Scientist: The target is tropinone reductase I from Pentapetalae, possibly just one domain. The site spans helices, strands and adjoining loop residues.

Target sequence: MAEAKINLGDRWSLKGLTALVTGGSRGIGHAIVEELARSGAVVHTCSRSQRDLHERLLEWESKGLKVTGSVCDLISRDEREKLMETVSSAFDGKLNILVSLAPY

Starting nanobody: EVQLVESGGGLVQAGESLRLSCAASGSISNILIMGWYRQPPGKQREGVAAIQFDGLKYYAESVKGRFAISKANAKNTVYLQMNSLRPEDTAVYYCKVLTLTEDYWGQGTQVTVSS

In silico complex, binder last:
């Protein structure tokens, strides 16, 4: 999955943009999801852990952040394909920002 | 213009059940999340349950196993089945719908659980 290529120098003007952040339930991924969403983006993220993902989704909802998520093992090709179908459906085919965090 | 119409609140005894519903009127597209929040007396509003466009559901720990969220896609309607109600579930319950572009909130429905 490609790394982020978009310029993030104007964070307060991401309104109307859509983003996918892989691995957003912990660590750096969690921080990136929050920063993009606070800047106005609609963010989809994923995690292998259903528990972690559900906890984060509820947390982000309570903060008024626009975040959806999928349980996804990025090692699995089938699950990556389903993730991309889900993202396309959520964003009406318009993904502006991709942050690919390599969990290995 | 989209309006959310909530129903199903009321006064019940501890241990009883209620079912809330919330219907989105008007033309609405790109629904990402439908959910329920509540505001207990004198406290901040808190999330209760949500369901995503793809069917994924998540709940606050305090209601897990007692509340169940569901939706009827053809009607743009979300439901909250509330079982085994406790006095601490007393609150104004709000429906929320998040689309790709907009947030919509209901005006709230009172749920009161007496002991």
């Amino acid at each position: 999955m490609a790394e982020a290529k978009i310029n993030l120098g104007d964070r307060w003007s991401l309104k109307g943009l859509t983003a996918l952040v892989t691995g957003g339930s912990r660590g750096i991924g969690h921080a990136i999801v929050e920063e993009l969403a606070r800047s106005g983006a609609v963010v989809h993220t994923c995690s292998r852990s259903q528990r972690d993902l559900h906890e984060r989704l509820l947390e982000w909802e309570s903060k008024g952040l626009k975040v959806t998520g999928s349980v996804c093992d990025l090692i699995s090709r089938d699950e990556r394909e389903k993730l991309m179908e889900t993202v396309s459906s959520a964003f009406d085919g318009k993904l502006n920002i991709l942050v690919s965090l390599a969990p290995y | 213009e989209v309006q959310l119409v909530e129903s199903g609140g009321g006064l019940v005894q501890a241990g009883e059940s209620l079912r809330l519903s919330c219907a989105a009127s008007g033309s609405i597209s790109n629904i990402l999340i439908m959910g329920w929040y509540r505001q207990p007396p004198g406290k901040q509003r808190e999330g209760v349950a949500a369901i995503q466009f793809d069917g994924l559901k998540y709940y606050a720990e305090s209601v897990k196993g007692r509340f169940a969220i569901s939706k009827a896609n053809a009607k743009n309607t979300v439901y909250l089945q509330m079982n085994s109600l406790r006095p601490e579930d007393t609150a104004v319950y709000y429906c929320k719908v998040l689309t790709l572009t907009e947030d919509y909130w209901g005006q709230g429905t009172q749920v009161t659980v007496s002991s």

How should I read the results?

Colleague: Structures and binding verdicts alike are computed predictions, not measurements. Numbering is sequential along each chain, without an antibody scheme.

Scientist: Binder L98, in CDR3, rests against target K66. Would L98W be considered an affinity-maturing change?

Colleague: No, predicted affinity stays flat. Tryptophan hydrogen-bonds to target E61 and contacts L65 and K66, while binder D103 gains a salt bridge to K66. These additions bring no clear benefit.

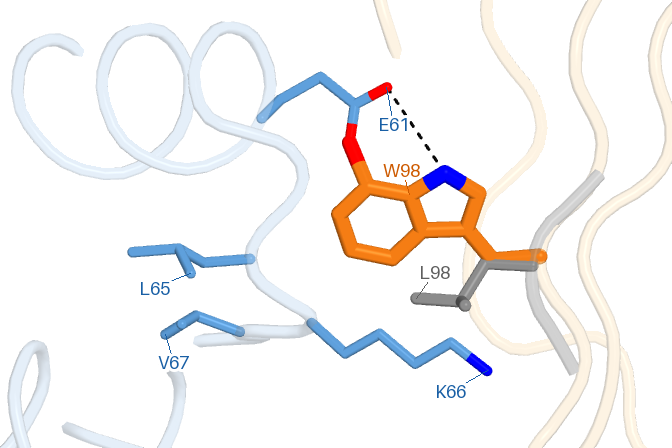
L98W is shown with the old side chain gray, the new orange, and target E61, L65, K66 and V67 blue. Here and below, any dashes link polar atoms that lie close in one sampled model; only those that persist from model to model count as bonds in the text.

Scientist: Binder Y58, in CDR2, lies against the target's helical H54, L57 and L58. Is the Y58M variant a weaker or stronger partner?

Colleague: Weaker, the prediction suggests. Methionine keeps both leucines but loses H54, probably lacking the ring's breadth.

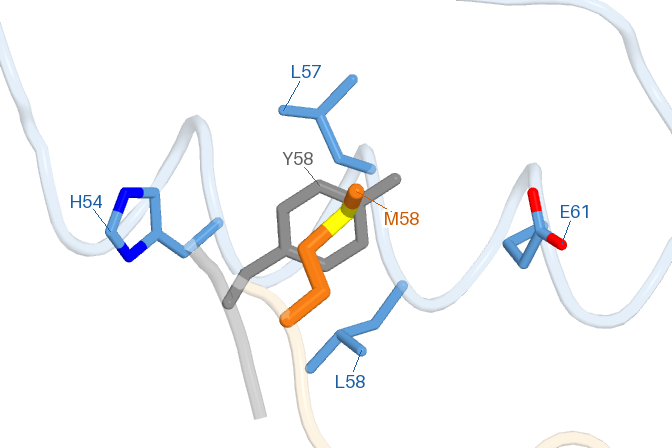
Y58M is shown beside target H54, L57 and L58.

Scientist: Binder N30, in CDR1, grazes target D92. Does N30V strengthen the binder's hold?

Colleague: No, predicted binding gets weaker. Valine only brushes target S89 and A90, perhaps a poor return for losing a polar group.

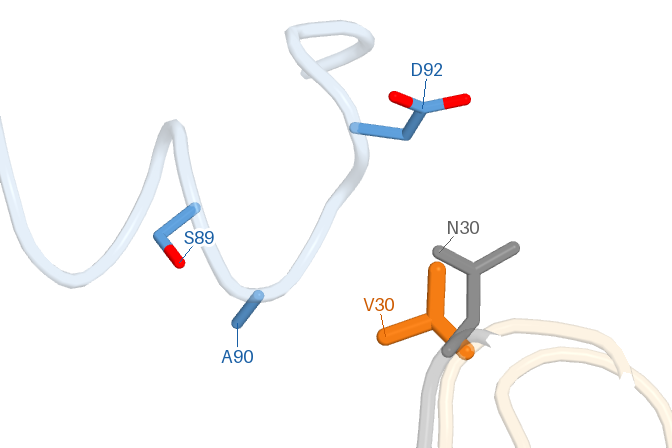
N30V is shown near target S89, A90 and D92.

Scientist: Binder I33, in CDR1, presses against target E61 and T68. True or false: I33T weakens binding.

Colleague: False, predicted binding strengthens, making this the current lead. Threonine only skims those residues; a smaller, polar side chain may suit the charged glutamate's surroundings.

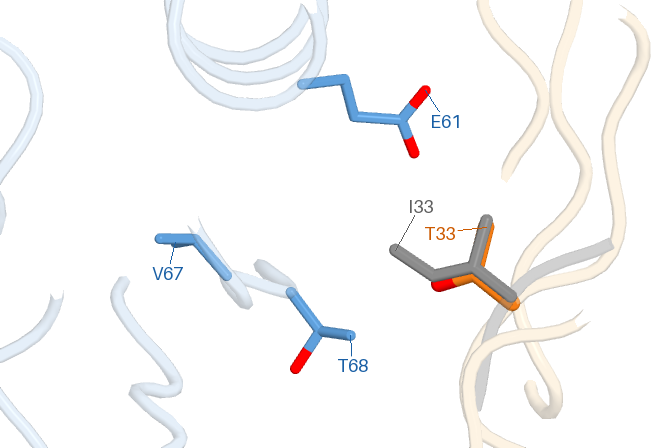
I33T is shown with target E61, V67 and T68.

Scientist: Binder N30 still just reaches target D92. What verdict would you give N30L?

Colleague: Very unfavourable; predicted binding drops sharply. Leucine settles against target A90, but as with valine, a greasy group may be unwelcome near D92.

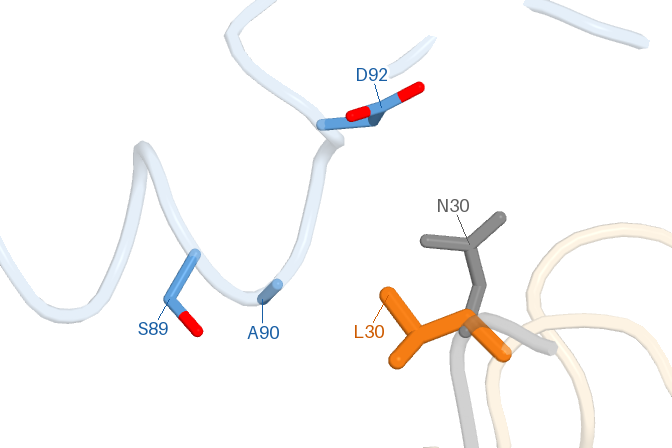
N30L appears beside target S89, A90 and D92.

Scientist: Binder F53, in CDR2, covers the target's helical T86 and A90. Would F53L mature affinity?

Colleague: No, it erodes predicted affinity. Leucine contacts target S89 and A90 but leaves T86, suggesting the ring fits this helix better.

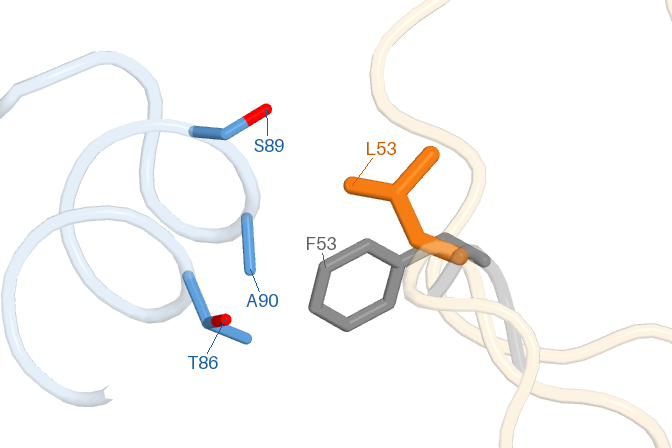
F53L is shown against target T86, S89 and A90.

Scientist: Binder L100, in CDR3, nestles against target V42 and F91. Is L100V a weaker or stronger partner?

Colleague: Weaker, as modelled. Valine loses F91 and only skims target V42, K66 and A90, apparently too short for this hydrophobic patch.

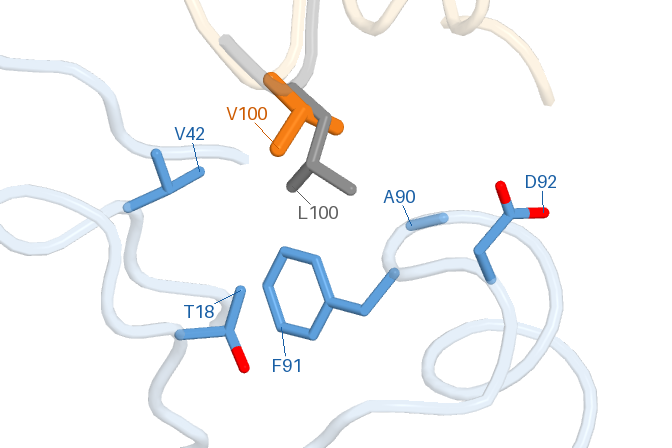
L100V appears near target V42, A90 and F91.

Scientist: Binder D103, in CDR3, lightly touches target K66. Does D103T strengthen the hold?

Colleague: Yes, it strengthens predicted binding, so the current lead becomes I33T+D103T. Threonine touches K66 just as lightly, leaving the gain unexplained by contacts.

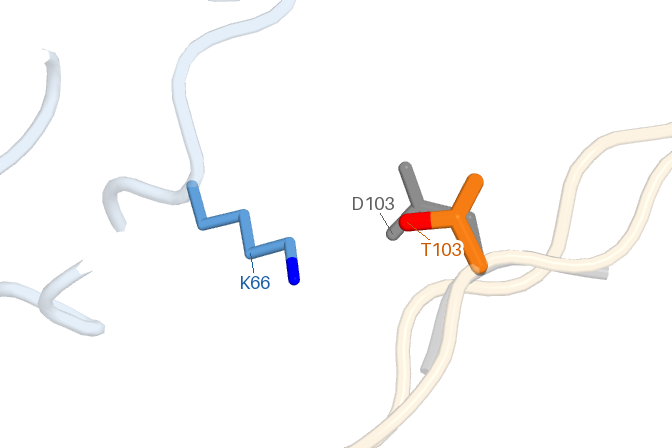
D103T is shown beside target K66.

Scientist: Back to binder L100, against target V42 and F91. True or false: L100F weakens binding.

Colleague: True, predicted binding weakens. Phenylalanine adds target T18, and binder Y37 gains a hydrogen bond to target E61's backbone, but binder Y58 loses its packing against E61. The bulk may shift the fit.

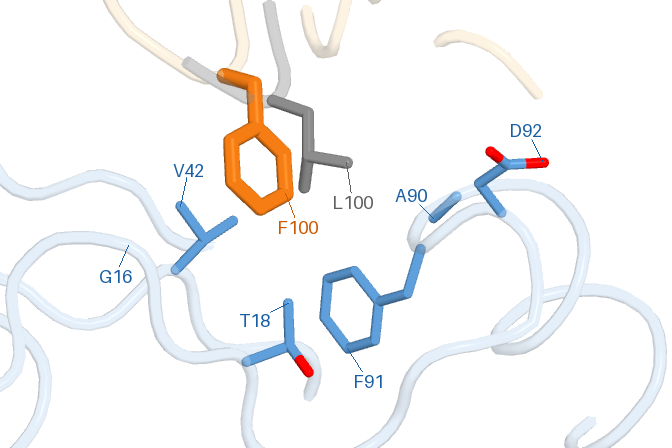
L100F is shown among target T18, V42 and F91.

Scientist: What is the verdict on N30H, replacing the binder asparagine that grazes target D92?

Colleague: Neutral; predicted binding is flat. Histidine contacts D92 and hydrogen-bonds to the target backbone at S89 and A90. Its polarity may explain why it is tolerated where valine and leucine are not.

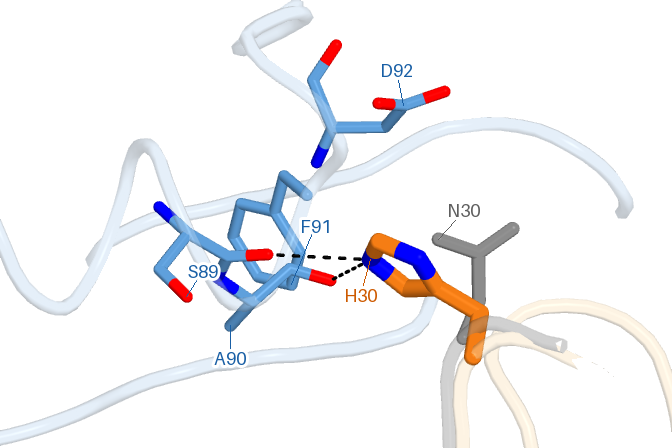
N30H appears with target S89, A90 and D92.

Scientist: Binder F53 still covers target T86 and A90. Would F53D count as affinity-maturing?

Colleague: No, it erodes predicted affinity severely. The binder cannot be placed reliably, so its new contacts are unknown. Aspartate presumably sacrifices packing and brings a charge that is costly to bury.

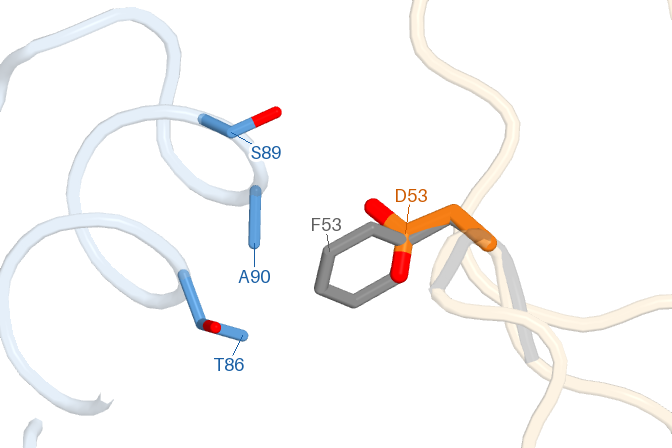
The F53D variant is laid onto the earlier design's pose beside target T86, S89 and A90.

Scientist: Binder L98 rests against target K66. On the I33T+D103T background, is L98W a weaker or stronger partner?

Colleague: Stronger, the prediction suggests, and it joins the current lead. Tryptophan hydrogen-bonds to target E61 and spreads across K66, V67 and T68. Binder Y37 gains a hydrogen bond to E61's backbone, binder T99's backbone bonds to K66, and binder F53 reaches T68, although binder Y58 loses a hydrogen bond to E61. Since this change is neutral on the starting design, the threonines may let the ring settle differently; their roles are not separated.

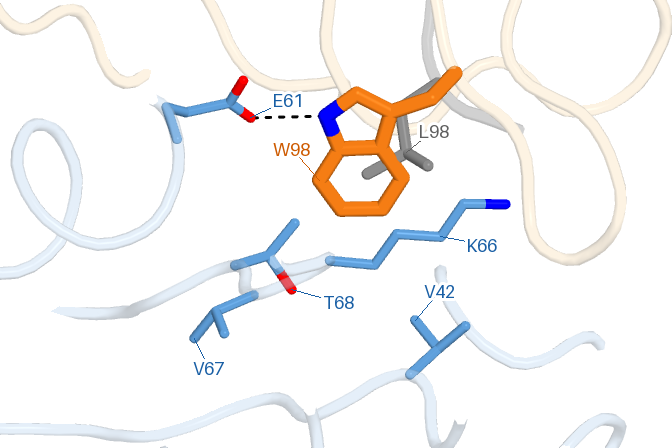
L98W is shown against target E61, K66, V67 and T68.

Scientist: Binder E102, in CDR3, hydrogen-bonds through its backbone to target K66. Does E102I strengthen the hold?

Colleague: No, predicted binding stays roughly level. Isoleucine merely brushes K66, but a new backbone hydrogen bond from binder G47 to target S62 may compensate.

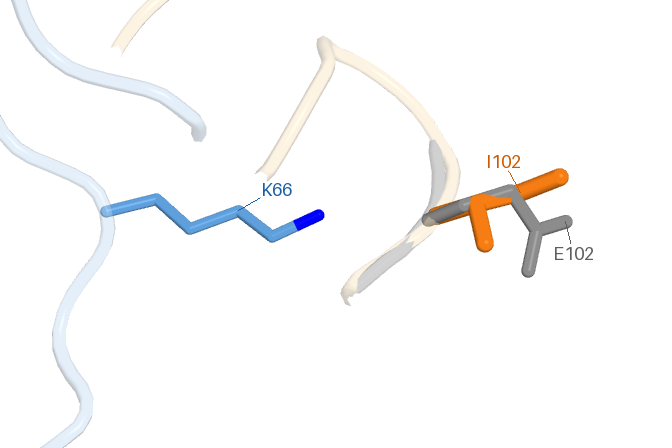
E102I appears beside target K66.

Scientist: Binder L100 still meets target V42 and F91. True or false: with binder W98 present, L100F weakens binding.

Colleague: False; predicted binding barely shifts, so leucine stays. Phenylalanine contacts target G16, L17, T18 and V42, and its backbone bonds to K66. Binder Y58 and K96 gain hydrogen bonds to target E61. Losing F91 may offset these gains.

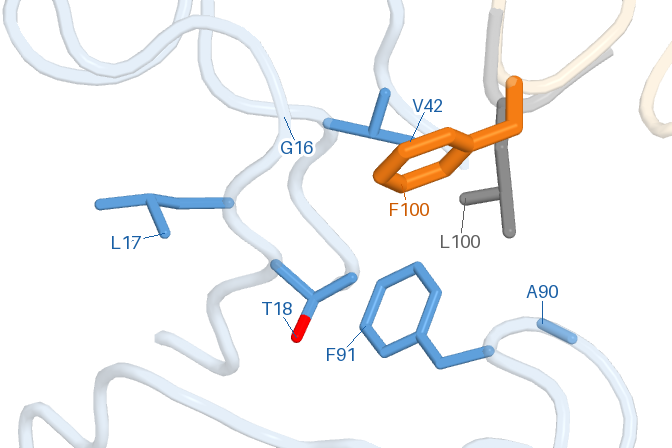
L100F appears among target G16, L17, T18 and V42.

Scientist: Binder T99, in CDR3, makes a backbone hydrogen bond to target K66. What verdict does T99E get?

Colleague: Neutral; computed binding is flat. That bond survives, probably because it needs no particular side chain. Extra contacts from binder K96, W98 and T101 bring no evident advantage.

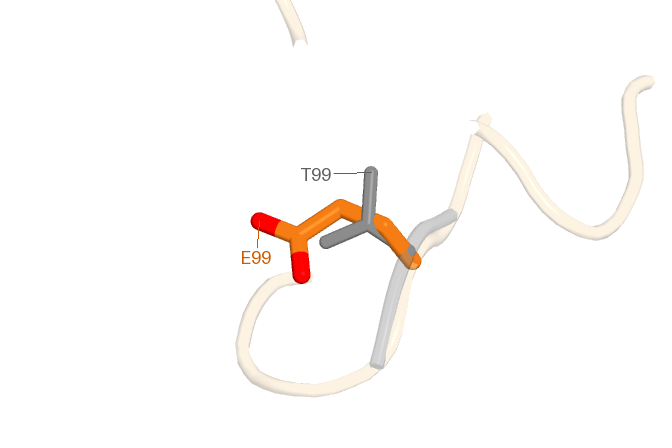
T99E is shown with no target residue close enough to draw.

Scientist: Binder Y58 now lies across target H54, L57, L58 and E61. Would Y58H mature affinity?

Colleague: No, it erodes predicted affinity. Histidine keeps the others but loses E61. Like methionine, it probably covers this helix less fully than tyrosine.

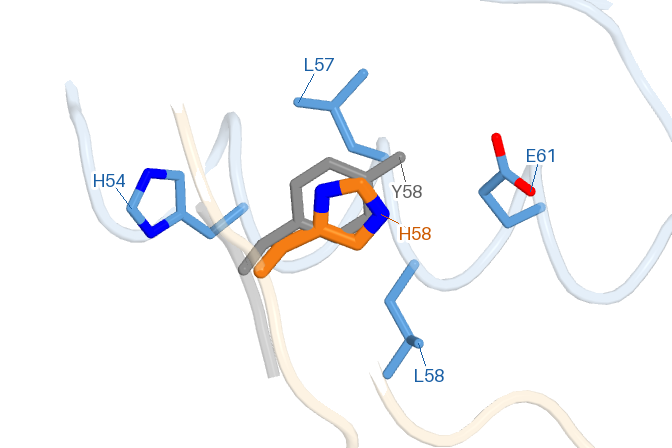
Y58H is shown against target H54, L57, L58 and E61.

Scientist: Binder W98 hydrogen-bonds to target E61 and covers K66, V67 and T68. Is W98R a weaker or stronger partner?

Colleague: Weaker, as predicted. Arginine forms a salt bridge with E61, contacts K66 and bonds to V67's backbone, but binder T99 and E102 lose their backbone bonds to K66. Charge pairing apparently cannot replace the broad ring.

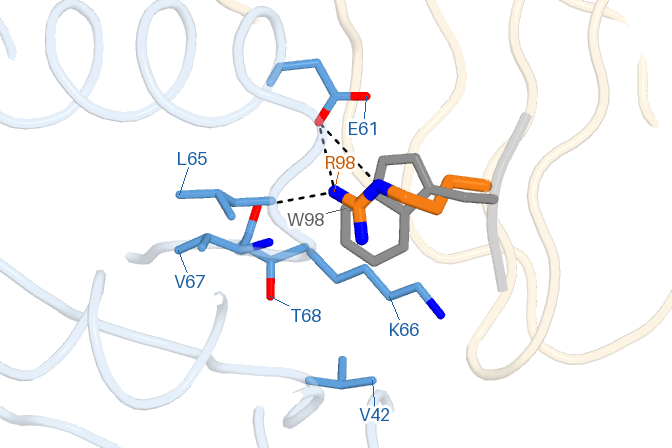
W98R appears with target E61, K66, V67 and T68.

Scientist: Binder L32, in CDR1, leans on target A90. Does L32T strengthen the hold?

Colleague: No, modelled binding gets weaker. Threonine leaves A90 and only grazes target T68. Binder F53 loses T68, though binder W98 gains target V42. Leucine's nonpolar reach probably supports the local packing.

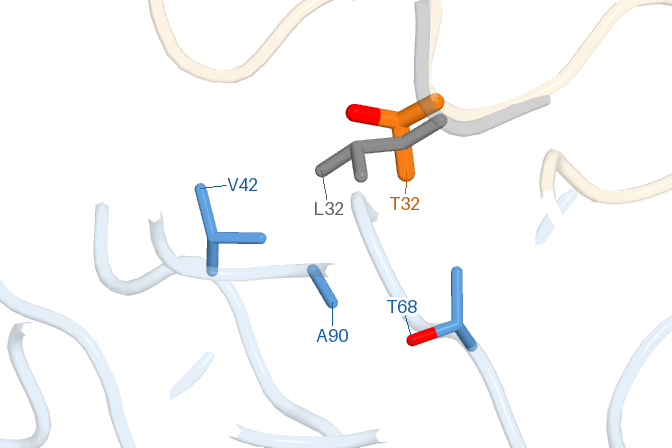
L32T is shown near target V42, T68 and A90.

Scientist: Which design is best overall?

Colleague: I33T+D103T+L98W, which has a confidently modelled interface and is predicted to bind far better than the start.

Final sequence: EVQLVESGGGLVQAGESLRLSCAASGSISNILTMGWYRQPPGKQREGVAAIQFDGLKYYAESVKGRFAISKANAKNTVYLQMNSLRPEDTAVYYCKVWTLTETYWGQGTQVTVSS

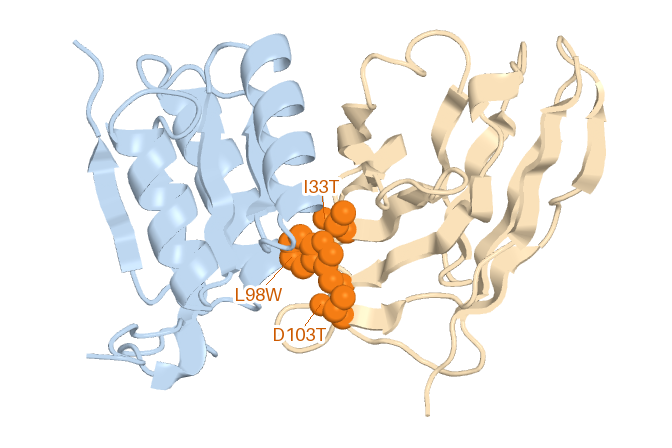
The whole final complex shows the target pale blue, the binder pale orange and the changed side chains as orange spheres.

Scientist: What does this target want from a binder?

Colleague: The predictions favour broad aromatic side chains: binder Y58 on the target helix bearing L57 and L58, binder F53 on target T86 and A90, and binder W98 across target E61 and K66 through T68. That tryptophan helps in the design carrying threonines at binder positions 33 and 103. Leucines suit binder position 32, against target A90, and position 100, against target V42 and F91.

Polar contacts complete the modelled interface. Binder Y37 and K96 engage target E61, and binder Q52 bonds to target G69's backbone, though these positions are not varied. The CDR3 backbone holds target K66.

The predictions favour keeping binder position 30 polar, and avoiding smaller side chains at 32, 53, 58 and 100, arginine at 98, and especially leucine at 30 or aspartate at 53.